Student: The target is an L,D-TPase catalytic domain-containing protein from Bacillota: MTLWIDVAVNKKQLTLYDASVVIKRYPIAVGKDLTPTPTGNYMIVNKEENPGGPYGDMWLGLSKPHYGIHGTSDPSSIGKEASLGCIRMQNKDVVELSSYVPLGTNVYIHK

The starting design is an 82-residue minibinder: QNFPSWENYPEPMQLSYLTEMADYILSQLKKGKKLSKKERKEFKKAYKKLKKKYKDDPEKQEIFEQIKEEFKKEGYEEVMKQ

Predicted starting complex, target first:
Amino acid sequence: MTLWIDVAVNKKQLTLYDASVVIKRYPIAVGKDLTPTPTGNYMIVNKEENPGGPYGDMWLGLSKPHYGIHGTSDPSSIGKEASLGCIRMQNKDVVELSSYVPLGTNVYIHK
Amino acid sequence: QNFPSWENYPEPMQLSYLTEMADYILSQLKKGKKLSKKERKEFKKAYKKLKKKYKDDPEKQEIFEQIKEEFKKEGYEEVMKQ
């Protein structure tokens, strides 16, 4: 198993891969024009279950400090350039994603 | 939506919390709602304290400038004053 995460910022889509095989696709919110979600190669370095507040049901921290993939208290923002940098997911989606991916899972963020 | 105190989150989440607070505030203002005195005070306190905490980190200082520019772009620069 070679799990990794693809984040297509312009598509507002997160894809979970096993090598070249798509396992799941999820709609996401991404950063606004002036506060973009940073492109690059990262990994998941920490997790916080049920953090609440703006993070909803899950936080998955990236190796880019202070950025993460997390749940939301505003589901209507999903699919939009709505955040000031982090990647938002529906709560059920980020909980499911977290169940697949251990710490150290690669995250590739691109346009 | 009530935002818990940012100091209660693990350190890696704290700056992200500030950006989520900023987005919430901008969203409310765009809906024509007034920002409560408490909300404004808590956001500004968090902004100032975190900006000072990371004063020697140019990459993180850019995030604080990006927040200011987003409020300015949306016409709410006054929130960031004082």

Where do they meet?

Tutor: Binder helix 1 lies across the target's Pro51, Pro54, Tyr55 and Trp59, and presents acidic side chains to its Lys32 and Arg88. Helix 3 reaches the target loops carrying Leu34, Thr35, Lys64 and His66. All structures and binding outcomes here are computer predictions, with nothing measured.

Student: With that design as the template, what does p.Ala22Ile in helix 1 do?

Tutor: Predicted affinity decreases. Binder Ala22 only grazes target Leu84, and with isoleucine the complex cannot be placed reliably. The branched side chain may be too bulky, but no dependable contacts show that.

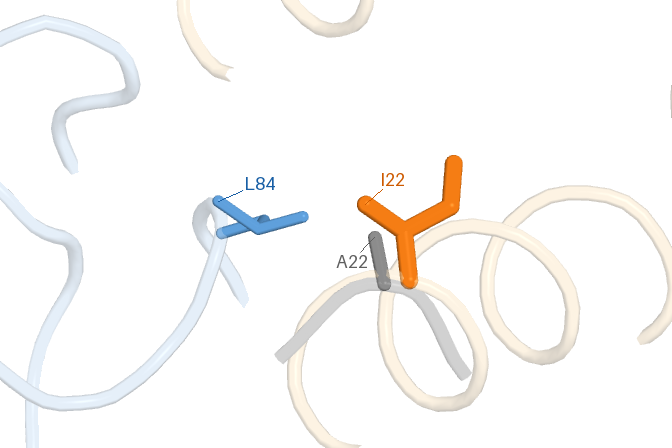
Mutation p.Ala22Ile beside target Leu84, with the old side chain gray, the new one orange and target residues blue. Throughout, dashed lines are the polar contacts of just the one model drawn; the text counts only contacts that most of the models share.

Student: And p.Tyr54Lys in helix 2?

Tutor: It is predicted to weaken binding. Binder Tyr54 lightly brushes target His66, while the lysine candidate has no trustworthy bound arrangement, so the cause is unclear.

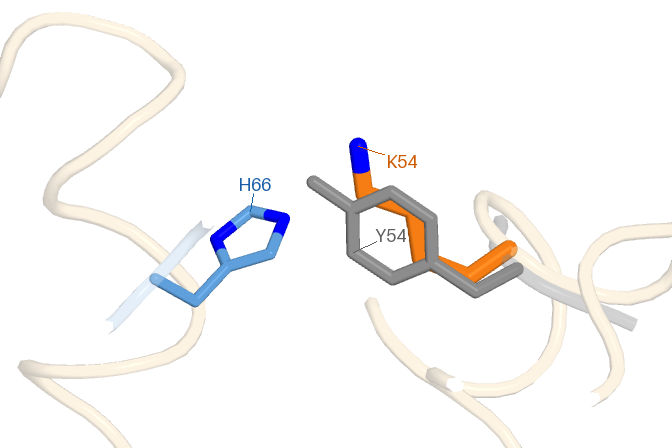
Mutation p.Tyr54Lys beside target His66.

Student: What about p.Ser16Pro in helix 1?

Tutor: Predicted affinity increases, and this becomes the template. Serine rests against target Trp59, whereas proline also meets Tyr55, His66 and Cys86. Its nonpolar ring probably fills this largely aromatic hollow better, outweighing the hydrogen bonds lost elsewhere to target His66 and His70.

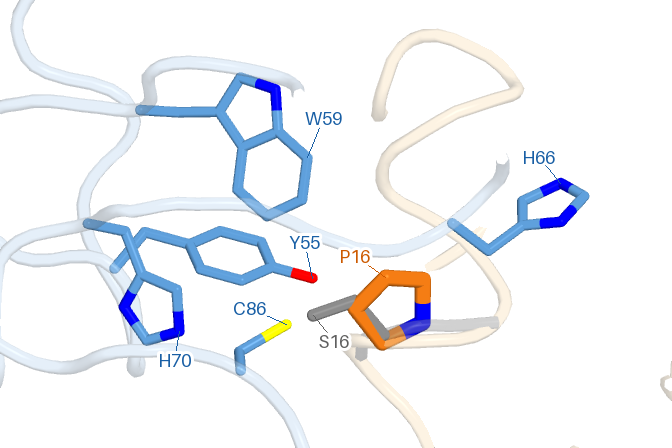
Mutation p.Ser16Pro among target Tyr55, Trp59, His66, His70 and Cys86.

Student: Suppose p.Pro12Tyr and p.Tyr24Asp come together in that helix?

Tutor: The pair is predicted to strengthen binding, and both are kept. Binder Pro12 only skims the surface, but tyrosine lies against target Asn46 and Trp59 and hydrogen-bonds to Glu48, a setting suited to a ring with a polar tip. Binder position 24 makes no lasting contact either way. Tyr12 seems the likelier contributor, though neither mutation appears alone.

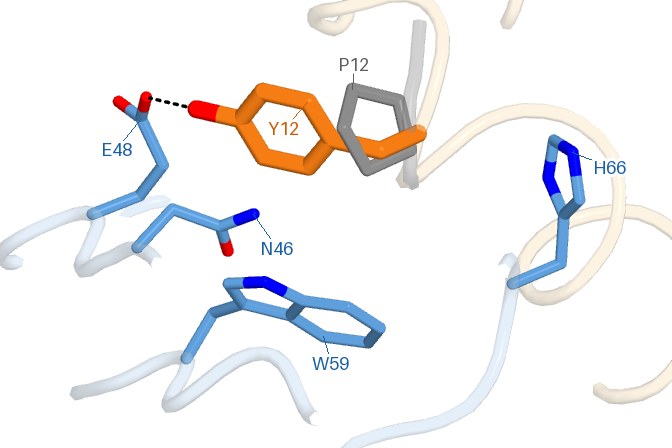
Mutation p.Pro12Tyr with target Asn46, Glu48, Trp59 and His66.

Student: How does the neighboring p.Met13Ala fare?

Tutor: Predicted affinity decreases sharply. Binder Met13 nestles among target Glu48, Pro51, Tyr55 and Trp59. Alanine keeps only the packing and backbone hydrogen bond with Tyr55, presumably leaving a gap where the long, flexible side chain fits.

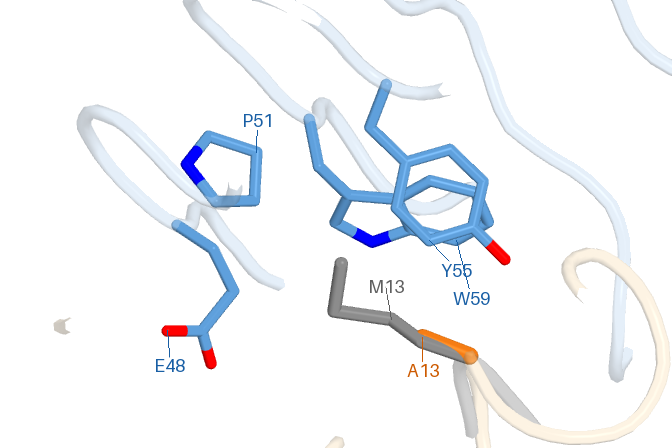
Mutation p.Met13Ala among target Glu48, Pro51, Tyr55 and Trp59.

Student: Farther along helix 1, what comes of p.Glu20Asp?

Tutor: It is predicted to weaken binding greatly. Aspartate retains the salt bridge to target Arg88 and the contact with Pro54, but loses His70, and binder Asp23 leaves target Leu84. The charge is the same, so glutamate's extra reach seems to matter.

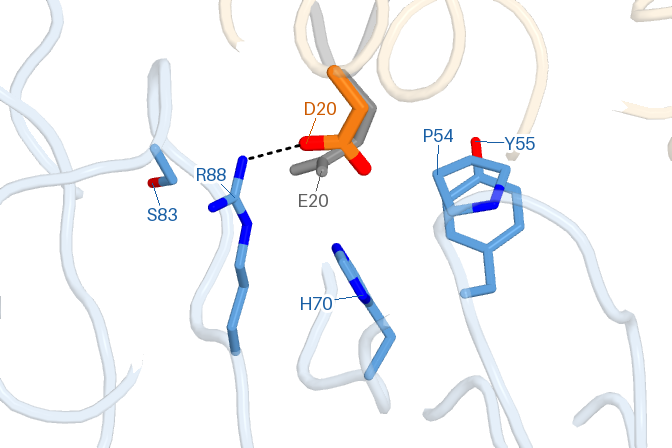
Mutation p.Glu20Asp with target Pro54, His70 and Arg88.

Student: And p.Tyr9Glu, in the loop before that helix?

Tutor: There is a large decrease in predicted affinity. Binder Tyr9 hydrogen-bonds to the backbone of target Pro51 and Gly52 while leaning on Pro51 and Tyr55. Glutamate hardly engages that loop, probably because it lacks both a broad ring and a hydroxyl donor. New contacts elsewhere do not compensate.

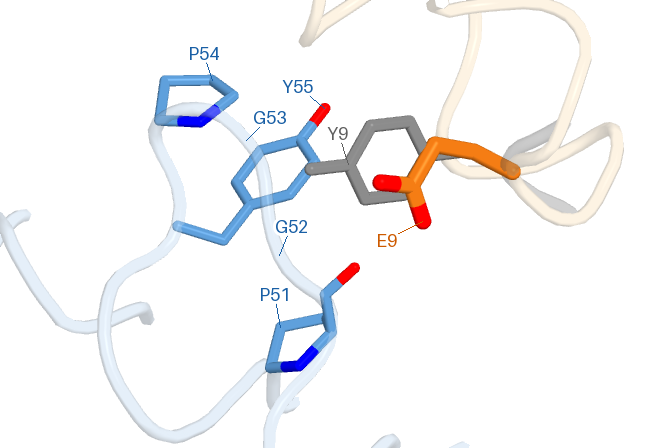
Mutation p.Tyr9Glu beside target Pro51 through Tyr55.

Student: What happens with p.Lys60Ala in helix 3?

Tutor: Predicted affinity increases greatly, giving a new template. Both side chains touch target His66, but with alanine, binder Asp57 hydrogen-bonds to that histidine, binder Ile63 settles against it, and binder Glu59 meets target Pro65. Binder Thr19 loses target Leu84. Removing a long, charged side chain plausibly lets its neighbors close in.

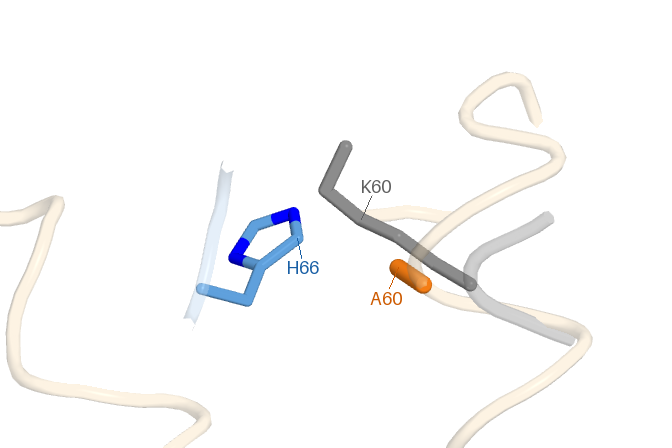
Mutation p.Lys60Ala beside target His66.

Student: What if p.Ala60Lys is combined with p.Gln66Ala in the same helix?

Tutor: That candidate is predicted to weaken binding. The contacts just gained at target Pro65 and His66 vanish, and binder position 66 goes from resting on target Thr35 to grazing it and Leu34. Given the previous candidate, the returning lysine is the likely cause.

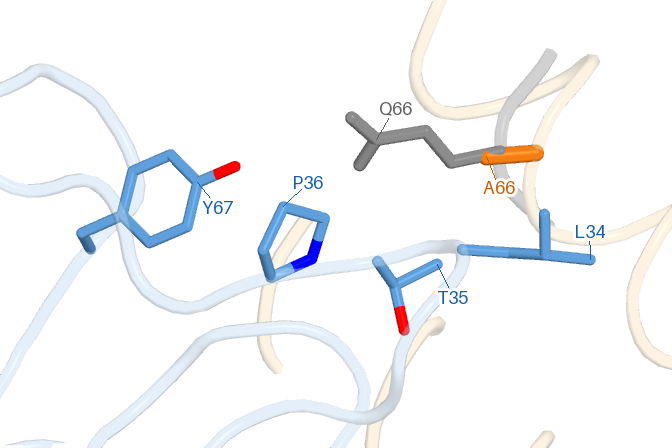
Mutation p.Gln66Ala with target Leu34, Thr35, Pro36 and Tyr67.

Student: Back in helix 1, how about p.Asp23Met?

Tutor: Predicted affinity decreases. Binder Asp23 forms salt bridges with target Lys32 and Arg88 and touches Leu84. Methionine lies against target Lys32, Ser83 and Leu84 but cannot pair charges. Although binder Glu70 picks up a bridge to Lys32, this basic patch appears to prefer an acid at position 23.

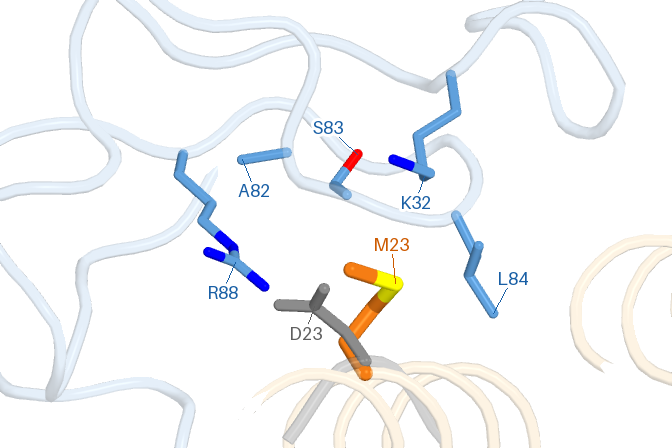
Mutation p.Asp23Met among target Lys32, Ser83, Leu84 and Arg88.

Student: And p.Phe3Tyr, in the opening loop, together with p.Gln66Ala?

Tutor: Predicted affinity is about the same, so the template stays. Binder Phe3 touches target Gly53, whereas tyrosine meets Pro51 and hydrogen-bonds to Glu48. Binder Ala66 again loosens the contact with target Thr35. Both effects may be small, or they may cancel.

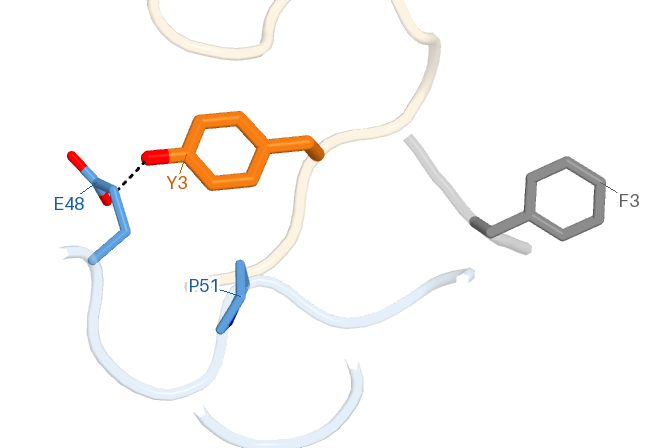
Mutation p.Phe3Tyr near target Glu48 and Pro51, with the old binder overlaid on the new pose.

Student: What about p.Phe3Tyr with p.Asp23Met?

Tutor: Together they are predicted to weaken binding. Here binder Tyr3 lies on target Gly53 and Pro54 and hydrogen-bonds to Ser73. Binder position 23 loses its salt bridges, and binder Lys30 comes near the like-charged target Lys32. Since the methionine is unfavorable alone, it probably explains this result.

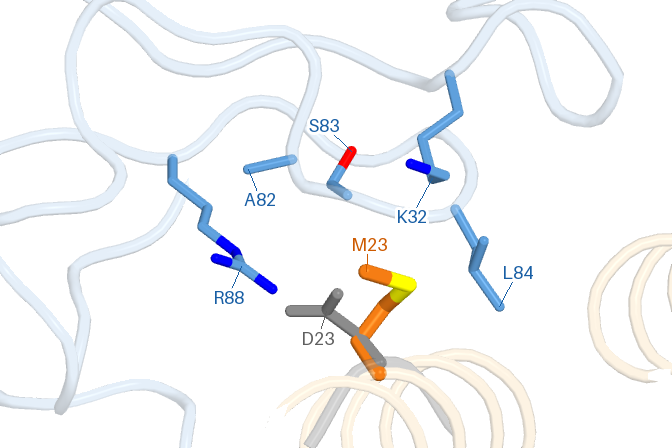
Mutation p.Asp23Met with target Lys32, Ala82, Ser83, Leu84 and Arg88.

Student: And p.Phe3Tyr with p.Arg40Lys in helix 2?

Tutor: Predicted binding is essentially unchanged, and neither is kept. Tyrosine touches target Gly53 just as phenylalanine does, and binder position 40 has no stable partner on the target. Binder Tyr3 finds different contacts in each candidate, which suggests a loosely held end.

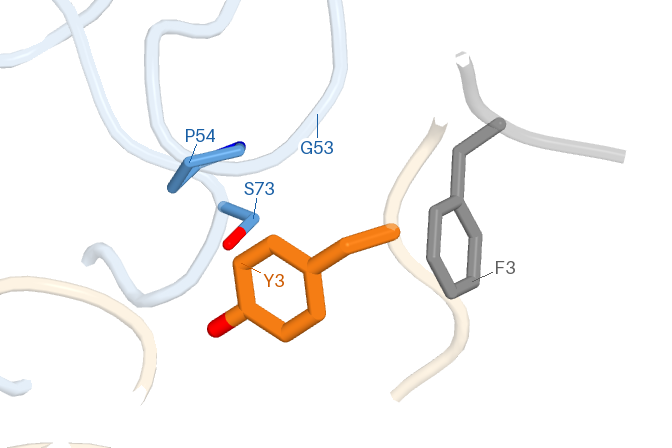
Mutation p.Phe3Tyr near target Gly53, Pro54 and Ser73, with the old binder overlaid on the new pose.

Student: What does p.Glu62Lys do in helix 3?

Tutor: Predicted affinity holds roughly level, and the template stands. Neither side chain consistently reaches the target, which may be why reversing the charge is tolerated.

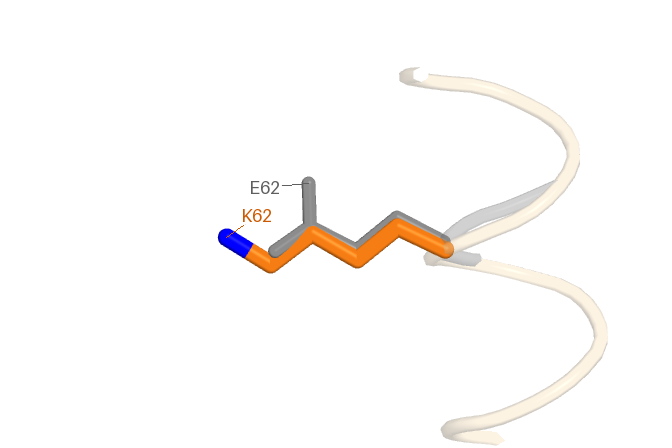
Mutation p.Glu62Lys, with no target residue near enough to draw.

Student: How does p.Leu15Arg in helix 1 turn out?

Tutor: It is predicted to weaken binding markedly. Arginine touches target His66 as leucine does, but binder Asp57 loses its hydrogen bond there, and binder Pro16 and Asp23 part from target Tyr55 and Leu84, respectively. New contacts form elsewhere, so the longer, charged side chain may push the binder into a poorer fit.

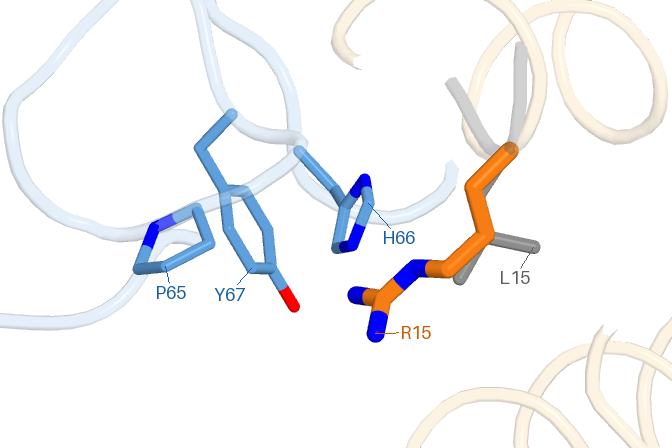
Mutation p.Leu15Arg beside target Pro65, His66 and Tyr67.

Student: And p.Tyr17Val in the same helix?

Tutor: Predicted affinity hardly moves, and valine is not adopted. It keeps tyrosine's packing and backbone hydrogen bond with target Tyr55 but gives up Pro54, so the ring seems dispensable. Binder Glu20 also loses target His70, suggesting that this contact alone does not explain p.Glu20Asp.

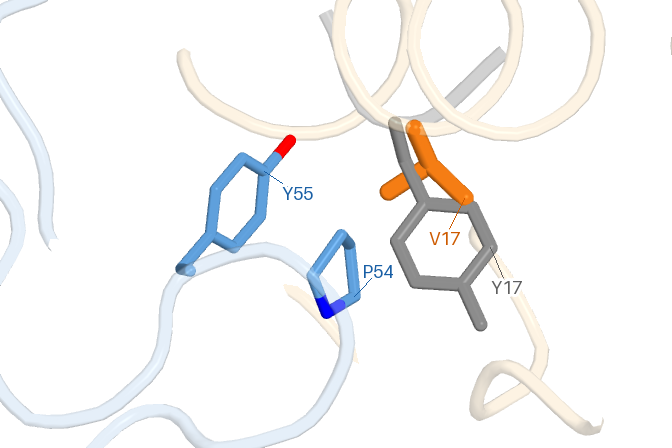
Mutation p.Tyr17Val beside target Pro54 and Tyr55.

Student: Which design is best overall?

Tutor: The template carrying p.Pro12Tyr, p.Ser16Pro, p.Tyr24Asp and p.Lys60Ala. Its predicted affinity is far above the starting design's, and its interface is modelled with confidence. Its sequence is: QNFPSWENYPEYMQLPYLTEMADDILSQLKKGKKLSKKERKEFKKAYKKLKKKYKDDPEAQEIFEQIKEEFKKEGYEEVMKQ

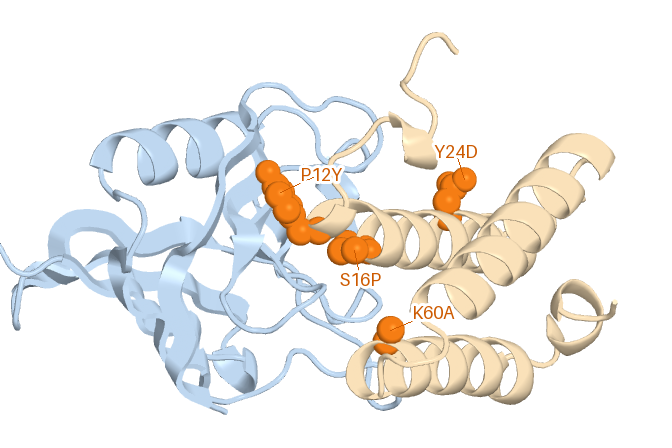
The final complex, with the target pale blue, the binder pale orange and the mutated side chains as orange spheres.

Student: So what does this target want from a binder?

Tutor: The predictions favor close packing around target Pro51, Tyr55 and Trp59. On the binder, that means a hydrogen-bonding aromatic at 9, a long hydrophobic side chain at 13, proline at 16 and probably tyrosine at 12. Facing target Arg88 and Lys32, they favor acids: full-length glutamate at binder position 20 and aspartate at 23. Around target His66, they favor binder Leu15 and a small residue at 60, leaving room for binder Asp57 and Ile63.

Binder positions 3, 17, 40 and 62 appear tolerant of the mutations tried. The predictions argue against shortening binder Met13 or Glu20, replacing Tyr9 with an acid, neutralizing Asp23, or putting long basic side chains at 15 or 60. Isoleucine at 22 and lysine at 54 are also disfavored, for less certain reasons.